The nanobody covered a helical surface of a bacterial DUF721 domain-containing protein, where hydrophobic side chains lay among glutamates and a lysine. Every structure and binding effect described here was computed, and none was measured.

Target sequence: MKLNQQLNLKEVLLAALKSKLNSSDYCALLLYEKWESICGKEISEKTKPKSLYKNVLTVSVENPVLIFELGFIKNEFITKINEFFSSEINGLHLDKTIKIKNIRFVNK

Starting nanobody: EVKLVESGGGLVQPGGSLRLSCAASGSVSSLLAMGWYRQTPGKQRDLVADIIFYDFIRYGDSVKGRFTISRDNTKNTVYLQMNSLKPEDTAVYYCYGRTRANVKYWGQGTQVTVSS

Folding the sequences together gives this model.
């Protein structure tokens, strides 16, 4: 049985960057690539994951009203991001357990 | 006040499908989330699926890939499409709503029974 799969350009790029980026920067890139699948279309169009530092994810948010509303679902958001990281370990995109403890929403 | 009215439960064989509906009325603009929980005798209600905001969706682990939640925003109605039903899906299914003030509303419950 031969495995003959063509990775799309994004998957090839992610694999190459895995070895060149530190763990936190690579995790932020994975979040960016899968952001819509994590938080849905409406939220993903108005937000972007910016950086991960000391288990705190910084997410840029289009406007202050949305920052306030996202506060109501911060814990659900954290849970879903950590579920994503767990699935990426099982999918071999991550080598070790990564979890965030908090999200900081910022206006940009 | 928010009122939740459920429909669509019933008896189905393993492998079958059901679709639940829940219509919200009253002060529906106050709702942050709508969805479904289920309860078997002697246990607490467990999350099946919900939609928070417009399309931030959560599923319980045991139903991922088999159940699909959707929302018709013009009718303030959420639907639960349940495919590949198993005997362990047998439960009372409750429509659920939560406001930004964390006020919780529940429907009356509808029985779903999966049995030969």
């Amino acid at each position: 049985m031969k495995l003959n799969q063509q990775l799309n350009l994004k998957e090839v790029l992610l694999a190459a960057l895995k070895s060149k980026l530190n763990s936190s920067d690579y995790c932020a890139l994975l979040l960016y690539e899968k952001w819509e699948s994590i938080c849905g279309k409406e939220i993903s169009e108005k937000t972007k994951p910016k950086s991960l530092y000391k288990n705190v994810l910084t997410v840029s948010v289009e406007n202050p009203v949305l920052i306030f509303e996202l506060g109501f679902i911060k814990n659900e958001f954290i849970t879903k991001i950590n579920e994503f990281f767990s699935s990426e370990i099982n999918g071999l995109h991550l080598d070790k357990t990564i979890k965030i403890k908090n999200i900081r929403f910022v206006n940009k | 006040e928010v009122k939740l009215v459920e429909s669509g439960g019933g008896l189905v064989q393993p492998g079958g499908s059901l679709r639940l509906s829940c219509a919200a009325s009253g002060s529906v603009s106050s709702l942050l989330a709508m969805g479904w929980y289920r309860q078997t005798p002697g246990k607490q209600r467990d999350l099946v699926a919900d939609i928070i905001f417009y399309d931030f969706i959560r599923y319980g682990d045991s139903v991922k890939g088999r159940f699909t939640i959707s929302r018709d925003n013009t009718k303030n109605t959420v639907y639960l499409q349940m495919n590949s039903l198993k005997p362990e899906d047998t439960a009372v299914y409750y429509c659920y709503g939560r406001t930004r003030a964390n006020v919780k509303y529940w429907g009356q419950g509808t029985q779903v029974t999966v049995s030969s």

Residues are numbered sequentially along each chain, without an antibody numbering scheme. At the start, the nanobody's CDR2 loop did the packing, with Phe56 against the target's Cys39, Ile43, Ile73, Glu76, Phe77 and Lys80. In CDR3, Arg98 and Arg100 formed salt bridges to the target's Glu76 and Glu69, respectively. Each round mutated the running best and was judged against it.

Round 1 put methionine in place of Ile52 and leucine in place of Ile57, both in CDR2, and the model made binding far more likely. Met52 still lay against the target's Ile73 and Glu76, and Leu57 kept the backbone hydrogen bond to its Lys80. Nearby, the binder's Tyr54 gained packing on the target's Ile43 and Leu66 and a hydrogen bond to Glu69, while its Phe53 left Ile43 and its Asp55 left Gly40 and Lys41. Removing the β-branched side chains may have let the loop settle differently, though neither mutation could be credited alone. This became the running best.

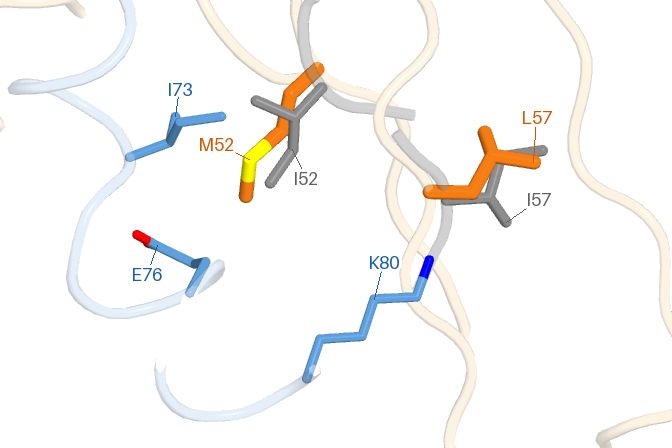
Met52 and Leu57 near the target's Ile73, Glu76 and Lys80, with old side chains gray, new ones orange and target residues blue. Here and below, any dashes link polar atoms that lie close in one sampled model; the text goes by what most predictions agree on, which may be fewer bonds.

In round 2, tryptophan in place of Tyr54 with methionine in place of Arg98 was predicted to be very damaging. No reliable pose emerged. Tryptophan lacked the hydroxyl that tyrosine could offer the target's Glu69, and neutral methionine could not form a salt bridge to its Glu76, so either might have been responsible.

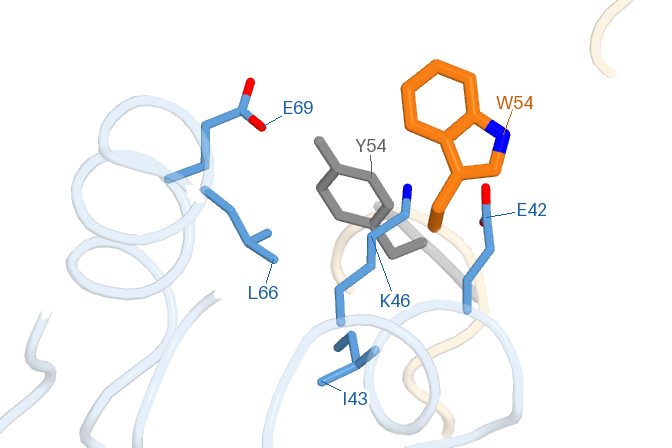
Tryptophan in place of Tyr54, overlaid on the earlier pose near the target's Glu42, Ile43, Leu66 and Glu69.

With leucine in place of Phe56 and asparagine in place of Leu57, round 3 was much less likely to bind, by the model. Leu56 reached only the target's Cys39 and Lys80, giving up Ile43, Ile73, Glu76 and Phe77. Asn57 preserved the backbone hydrogen bond, and the binder's Leu32 gained a contact with the target's Ile73. An underfilled hydrophobic site at position 56 seemed the likeliest cause.

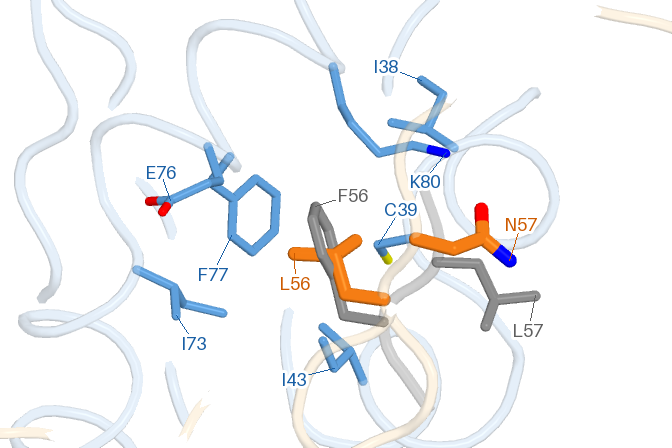
Leu56 and Asn57 beside the target's Cys39, Ile43, Ile73, Phe77 and Lys80.

Round 4 tried asparagine in place of Arg98 and valine in place of Arg100, and predicted binding fell sharply. The model could not place the nanobody with confidence. In the running best, Arg98 had paired with the target's Glu76 and Arg100 had rested on its Phe72. Short, neutral replacements probably lacked both the reach and the charge for this acidic stretch.

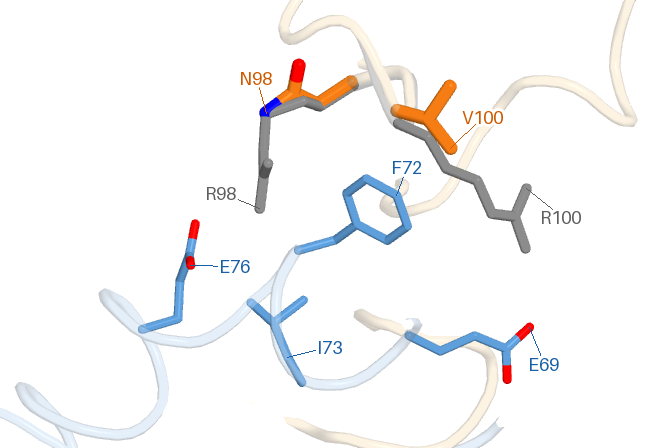
Asn98 and Val100, overlaid on the earlier pose near the target's Glu69, Phe72 and Glu76.

Tyrosine in place of both Phe56 and Arg98 made binding far less likely in the model in round 5. The pose was uncertain. One mutation added a hydroxyl among the target's Cys39, Ile43 and Phe77, and the other removed the charge facing its Glu76, with no way to apportion the loss.

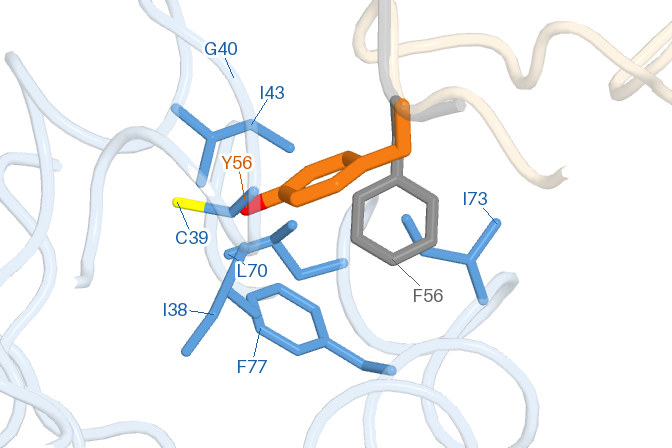
Tyrosine in place of Phe56, overlaid on the earlier pose among the target's Cys39, Ile43, Ile73 and Phe77.

In round 6, asparagine in place of both Phe53 and Tyr54 was predicted to be severely damaging. It left no trustworthy complex to inspect. Phe53 had covered the target's Glu69 and Ile73, and Tyr54 its Glu42, Ile43 and Leu66. Small polar amides were presumably poor cover for the hydrophobic parts of that surface.

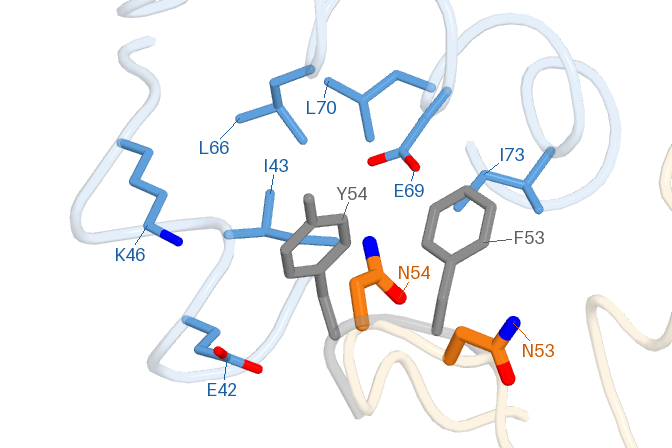
Asn53 and Asn54, overlaid on the earlier pose near the target's Ile43, Leu66, Glu69 and Ile73.

Round 7 combined glycine in place of Phe56 with threonine in place of Arg100, and the model judged it much less likely to bind. No dependable pose was found. Glycine removed the ring from between the target's Ile43, Ile73 and Phe77 and may have loosened the loop, while threonine shortened the side chain that had reached its Phe72.

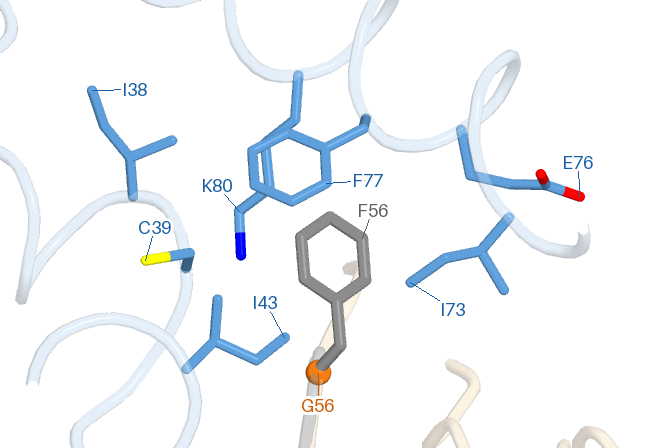
Glycine in place of Phe56, overlaid on the earlier pose near the target's Ile43, Ile73 and Phe77.

Round 8 again had glycine in place of Phe56, now with serine in place of Arg100, and this too was predicted to be highly damaging. The placement remained unresolved. Like threonine, serine offered neither length nor charge, and it evidently could not make up for the missing ring.

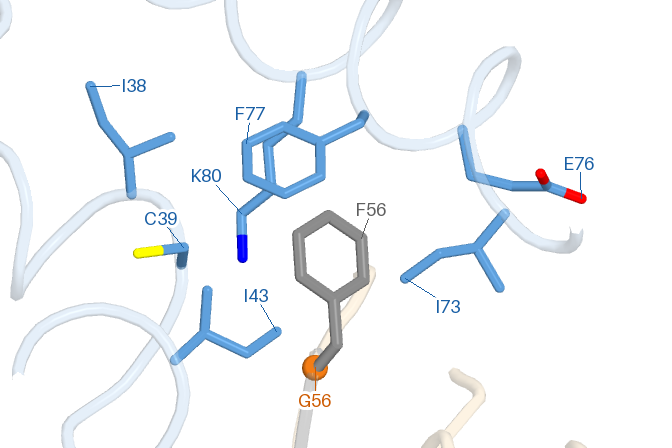
Glycine in place of Phe56, overlaid on the earlier pose near the target's Cys39, Ile73, Phe77 and Lys80.

Isoleucine in place of Phe53, alone in round 9, was predicted to be advantageous. Ile53 touched the same target residues, Glu69 and Ile73, so an aromatic ring appeared unnecessary here. The binder's Arg100 also recovered the salt bridge to the target's Glu69 seen in the starting design, perhaps because the smaller hydrophobic side chain left room for it. Ile53 joined the running best.

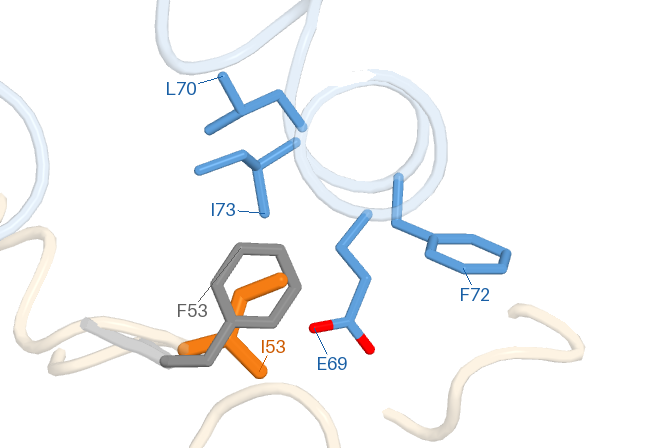
Isoleucine in place of Phe53, beside the target's Glu69, Leu70, Phe72 and Ile73.

In round 10, tyrosine in place of Arg100 left the nanobody far less likely to bind, by the model. The ring still lay against the target's Phe72, but the salt bridge to Glu69 was gone. This single mutation suggested that packing alone could not replace the positive charge.

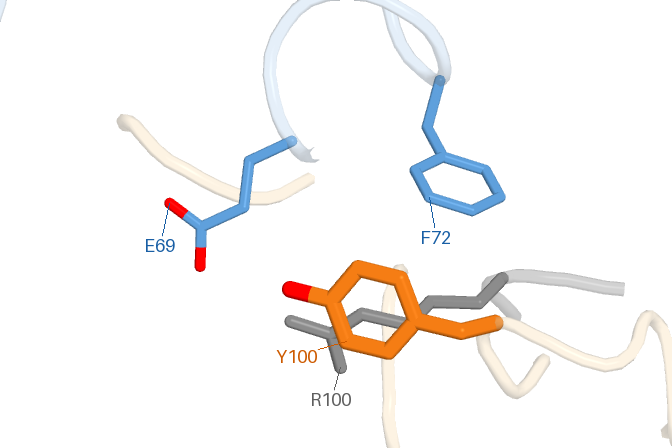
Tyrosine in place of Arg100, beside the target's Glu69 and Phe72.

Round 11 tested tyrosine in place of Phe56 by itself, with a large predicted loss. Tyr56 kept the target's Cys39, Ile43 and Phe77 but lost Ile73, Glu76 and Lys80, and the binder's Leu57 lost its backbone hydrogen bond to Lys80. The added hydroxyl probably fitted poorly in a snug, largely nonpolar site and shifted the loop.

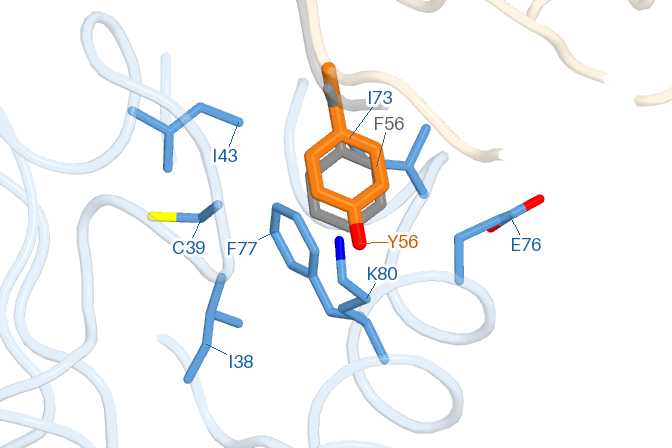
Tyrosine in place of Phe56, among the target's Cys39, Ile43, Ile73, Phe77 and Lys80.

Aspartate in place of Asn102, in CDR3, was predicted to be tolerated in round 12, with essentially no change. Neither side chain made a persistent contact with the target, which may be why the new negative charge mattered so little. The running best kept Asn102.

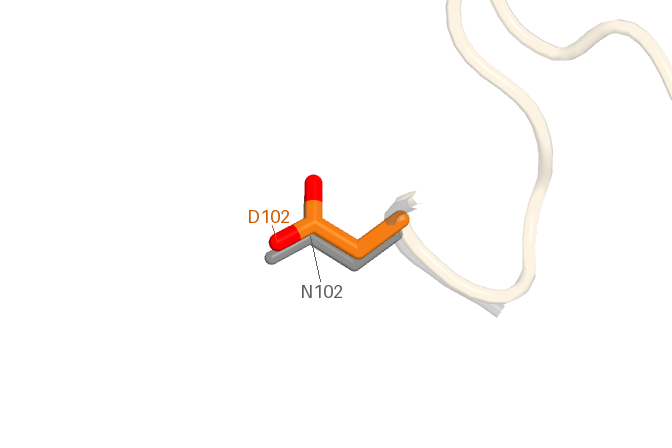
Aspartate in place of Asn102, with no target residue near enough to draw.

Round 13 put isoleucine in place of both Val28 and Met34, in CDR1, and the design was more likely to bind, by the model. Neither position had a steady contact with the target before or after, so the contacts did not explain the gain. An effect on the nanobody's own packing was possible. Both mutations were carried into the running best.

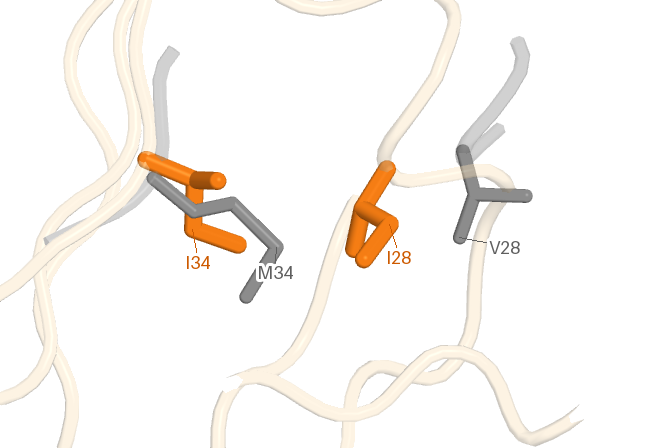
Ile28 and Ile34, with the old binder overlaid on the new pose and no target residue near enough to draw.

For round 14, phenylalanine in place of Tyr54 and leucine in place of Arg98 were together predicted to be very damaging. The model settled on no convincing pose. Tyr54 had lain against the target's Glu42, Ile43, Leu66 and Glu69, and phenylalanine kept its ring. The lost salt bridge from Arg98 to the target's Glu76 was therefore the stronger suspect, though the hydroxyl could also have mattered.

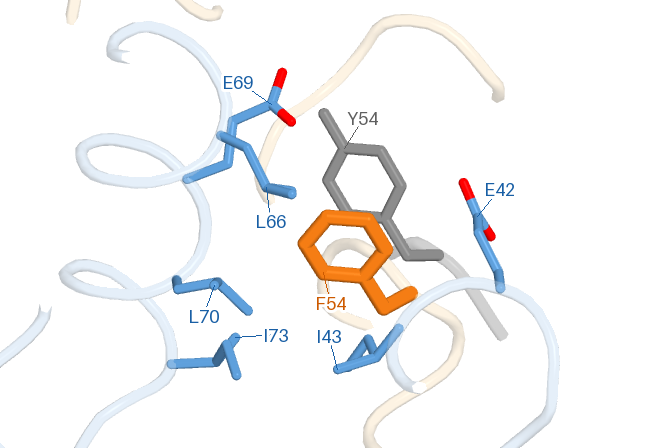
Phenylalanine in place of Tyr54, near the target's Glu42, Ile43, Leu66 and Glu69.

Tryptophan in place of Phe56 with aspartate in place of Leu57 made predicted binding much less likely in round 15. Trp56 retained phenylalanine's contacts and added a hydrogen bond to the backbone of the target's Ile38. However, Asp57 lost the backbone bond to the target's Lys80. The binder's framework residue Lys64 also lost its salt bridge to the target's Glu83 and came near the like-charged Lys80. These losses apparently outweighed the new bond.

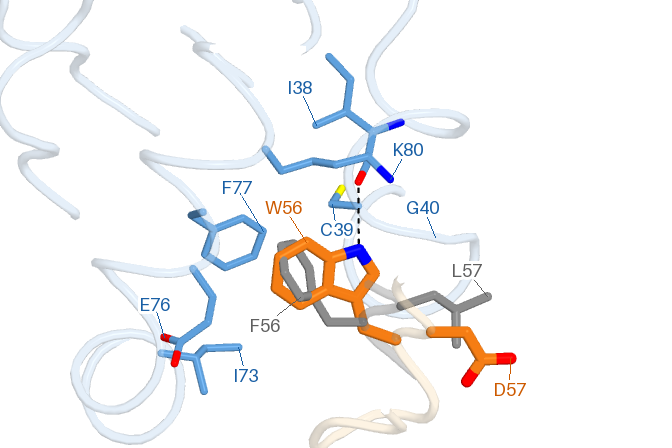
Trp56 and Asp57 near the target's Ile38, Cys39, Phe77 and Lys80.

Round 16 restored phenylalanine in place of Ile53 and added tyrosine in place of Phe56, a pairing predicted to be strongly damaging. Its pose was unreliable. It undid the favorable change beside the target's Glu69 and Ile73 and repeated the unfavorable one of round 11, so both mutations may have contributed.

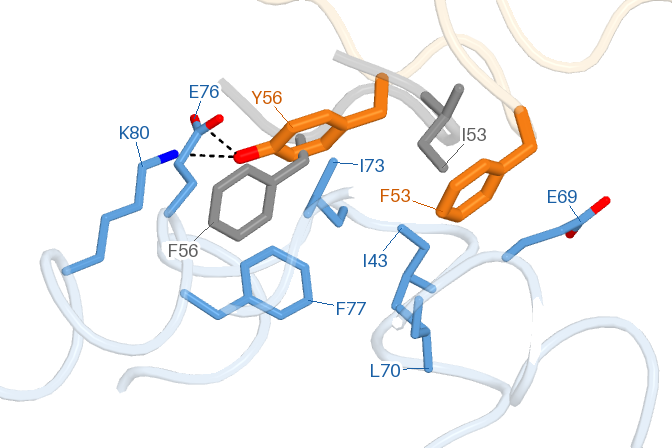
Phe53 and Tyr56 near the target's Ile43, Glu69, Ile73 and Phe77.

With phenylalanine in place of Arg100, round 17 was far less likely to bind in the model. No well-defined complex resulted. Arginine had both touched the target's Phe72 and paired with its Glu69, and as with tyrosine, an uncharged ring could presumably do only the first job.

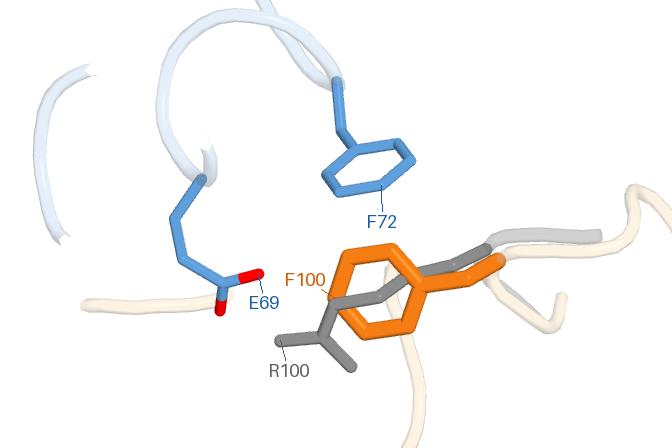
Phenylalanine in place of Arg100, overlaid on the earlier pose near the target's Glu69 and Phe72.

In round 18, tryptophan in place of Phe56 on its own was predicted to be very damaging. It again kept the old packing and bonded to the backbone of the target's Ile38. Yet the binder's Leu57, Lys64 and Tyr54 lost their links to the target's Lys80, Glu83 and Glu42, respectively, and Lys64 again approached Lys80. Tryptophan was thus enough to cause the disruptions of round 15, probably because its bulk displaced the surrounding interface.

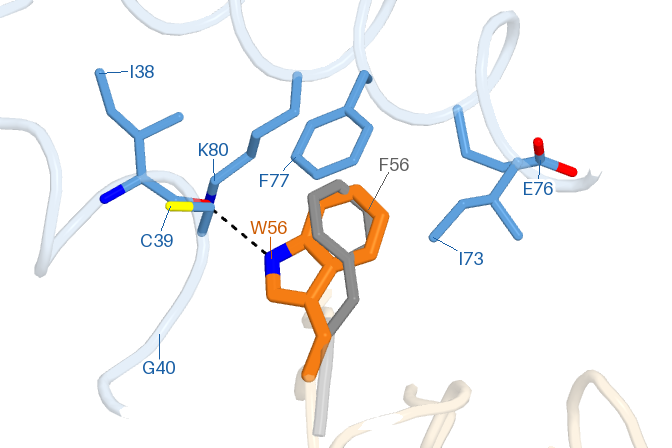
Tryptophan in place of Phe56, near the target's Ile38, Cys39, Phe77 and Lys80.

The best design overall came from round 13 and carried Ile28, Ile34, Met52, Ile53 and Leu57. It had a confidently modelled interface and was predicted to be far more likely to bind than the start.

Final nanobody: EVKLVESGGGLVQPGGSLRLSCAASGSISSLLAIGWYRQTPGKQRDLVADIMIYDFLRYGDSVKGRFTISRDNTKNTVYLQMNSLKPEDTAVYYCYGRTRANVKYWGQGTQVTVSS

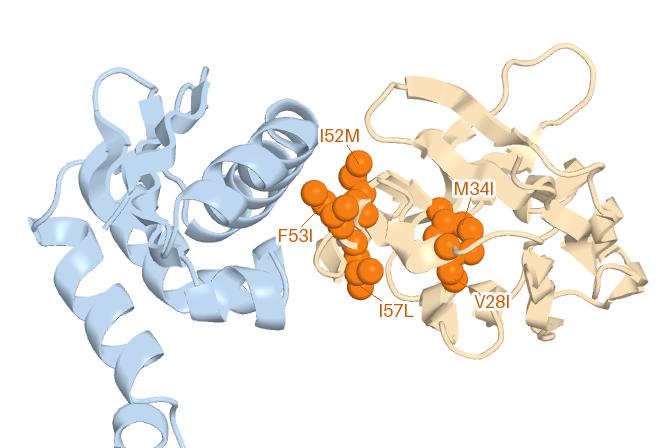
The whole final complex, with the target pale blue, the binder pale orange and side chains that differ from the start as orange spheres.

For this target, the predictions favored a closely fitted hydrophobic CDR2 flanked by positive charges. Binder position 56 wanted phenylalanine, set among the target's Cys39, Ile43, Ile73 and Phe77. Tyrosine and tryptophan each fared poorly there, as did pairs containing leucine or glycine. Position 53 preferred isoleucine to phenylalanine against the target's Ile73. Met52 and Leu57 were favored as a pair, as were Ile28 and Ile34 away from the interface.

Binder position 100 wanted arginine, which could reach both Glu69 and Phe72 on the target, and aromatic substitutes were best avoided. The predictions also supported keeping Arg98 opposite the target's Glu76 and Tyr54 over its Ile43 and Leu66, though neither was mutated alone. Finally, they disfavored gaining a local hydrogen bond at the expense of the binder's backbone bond to the target's Lys80 and its salt bridge to Glu83.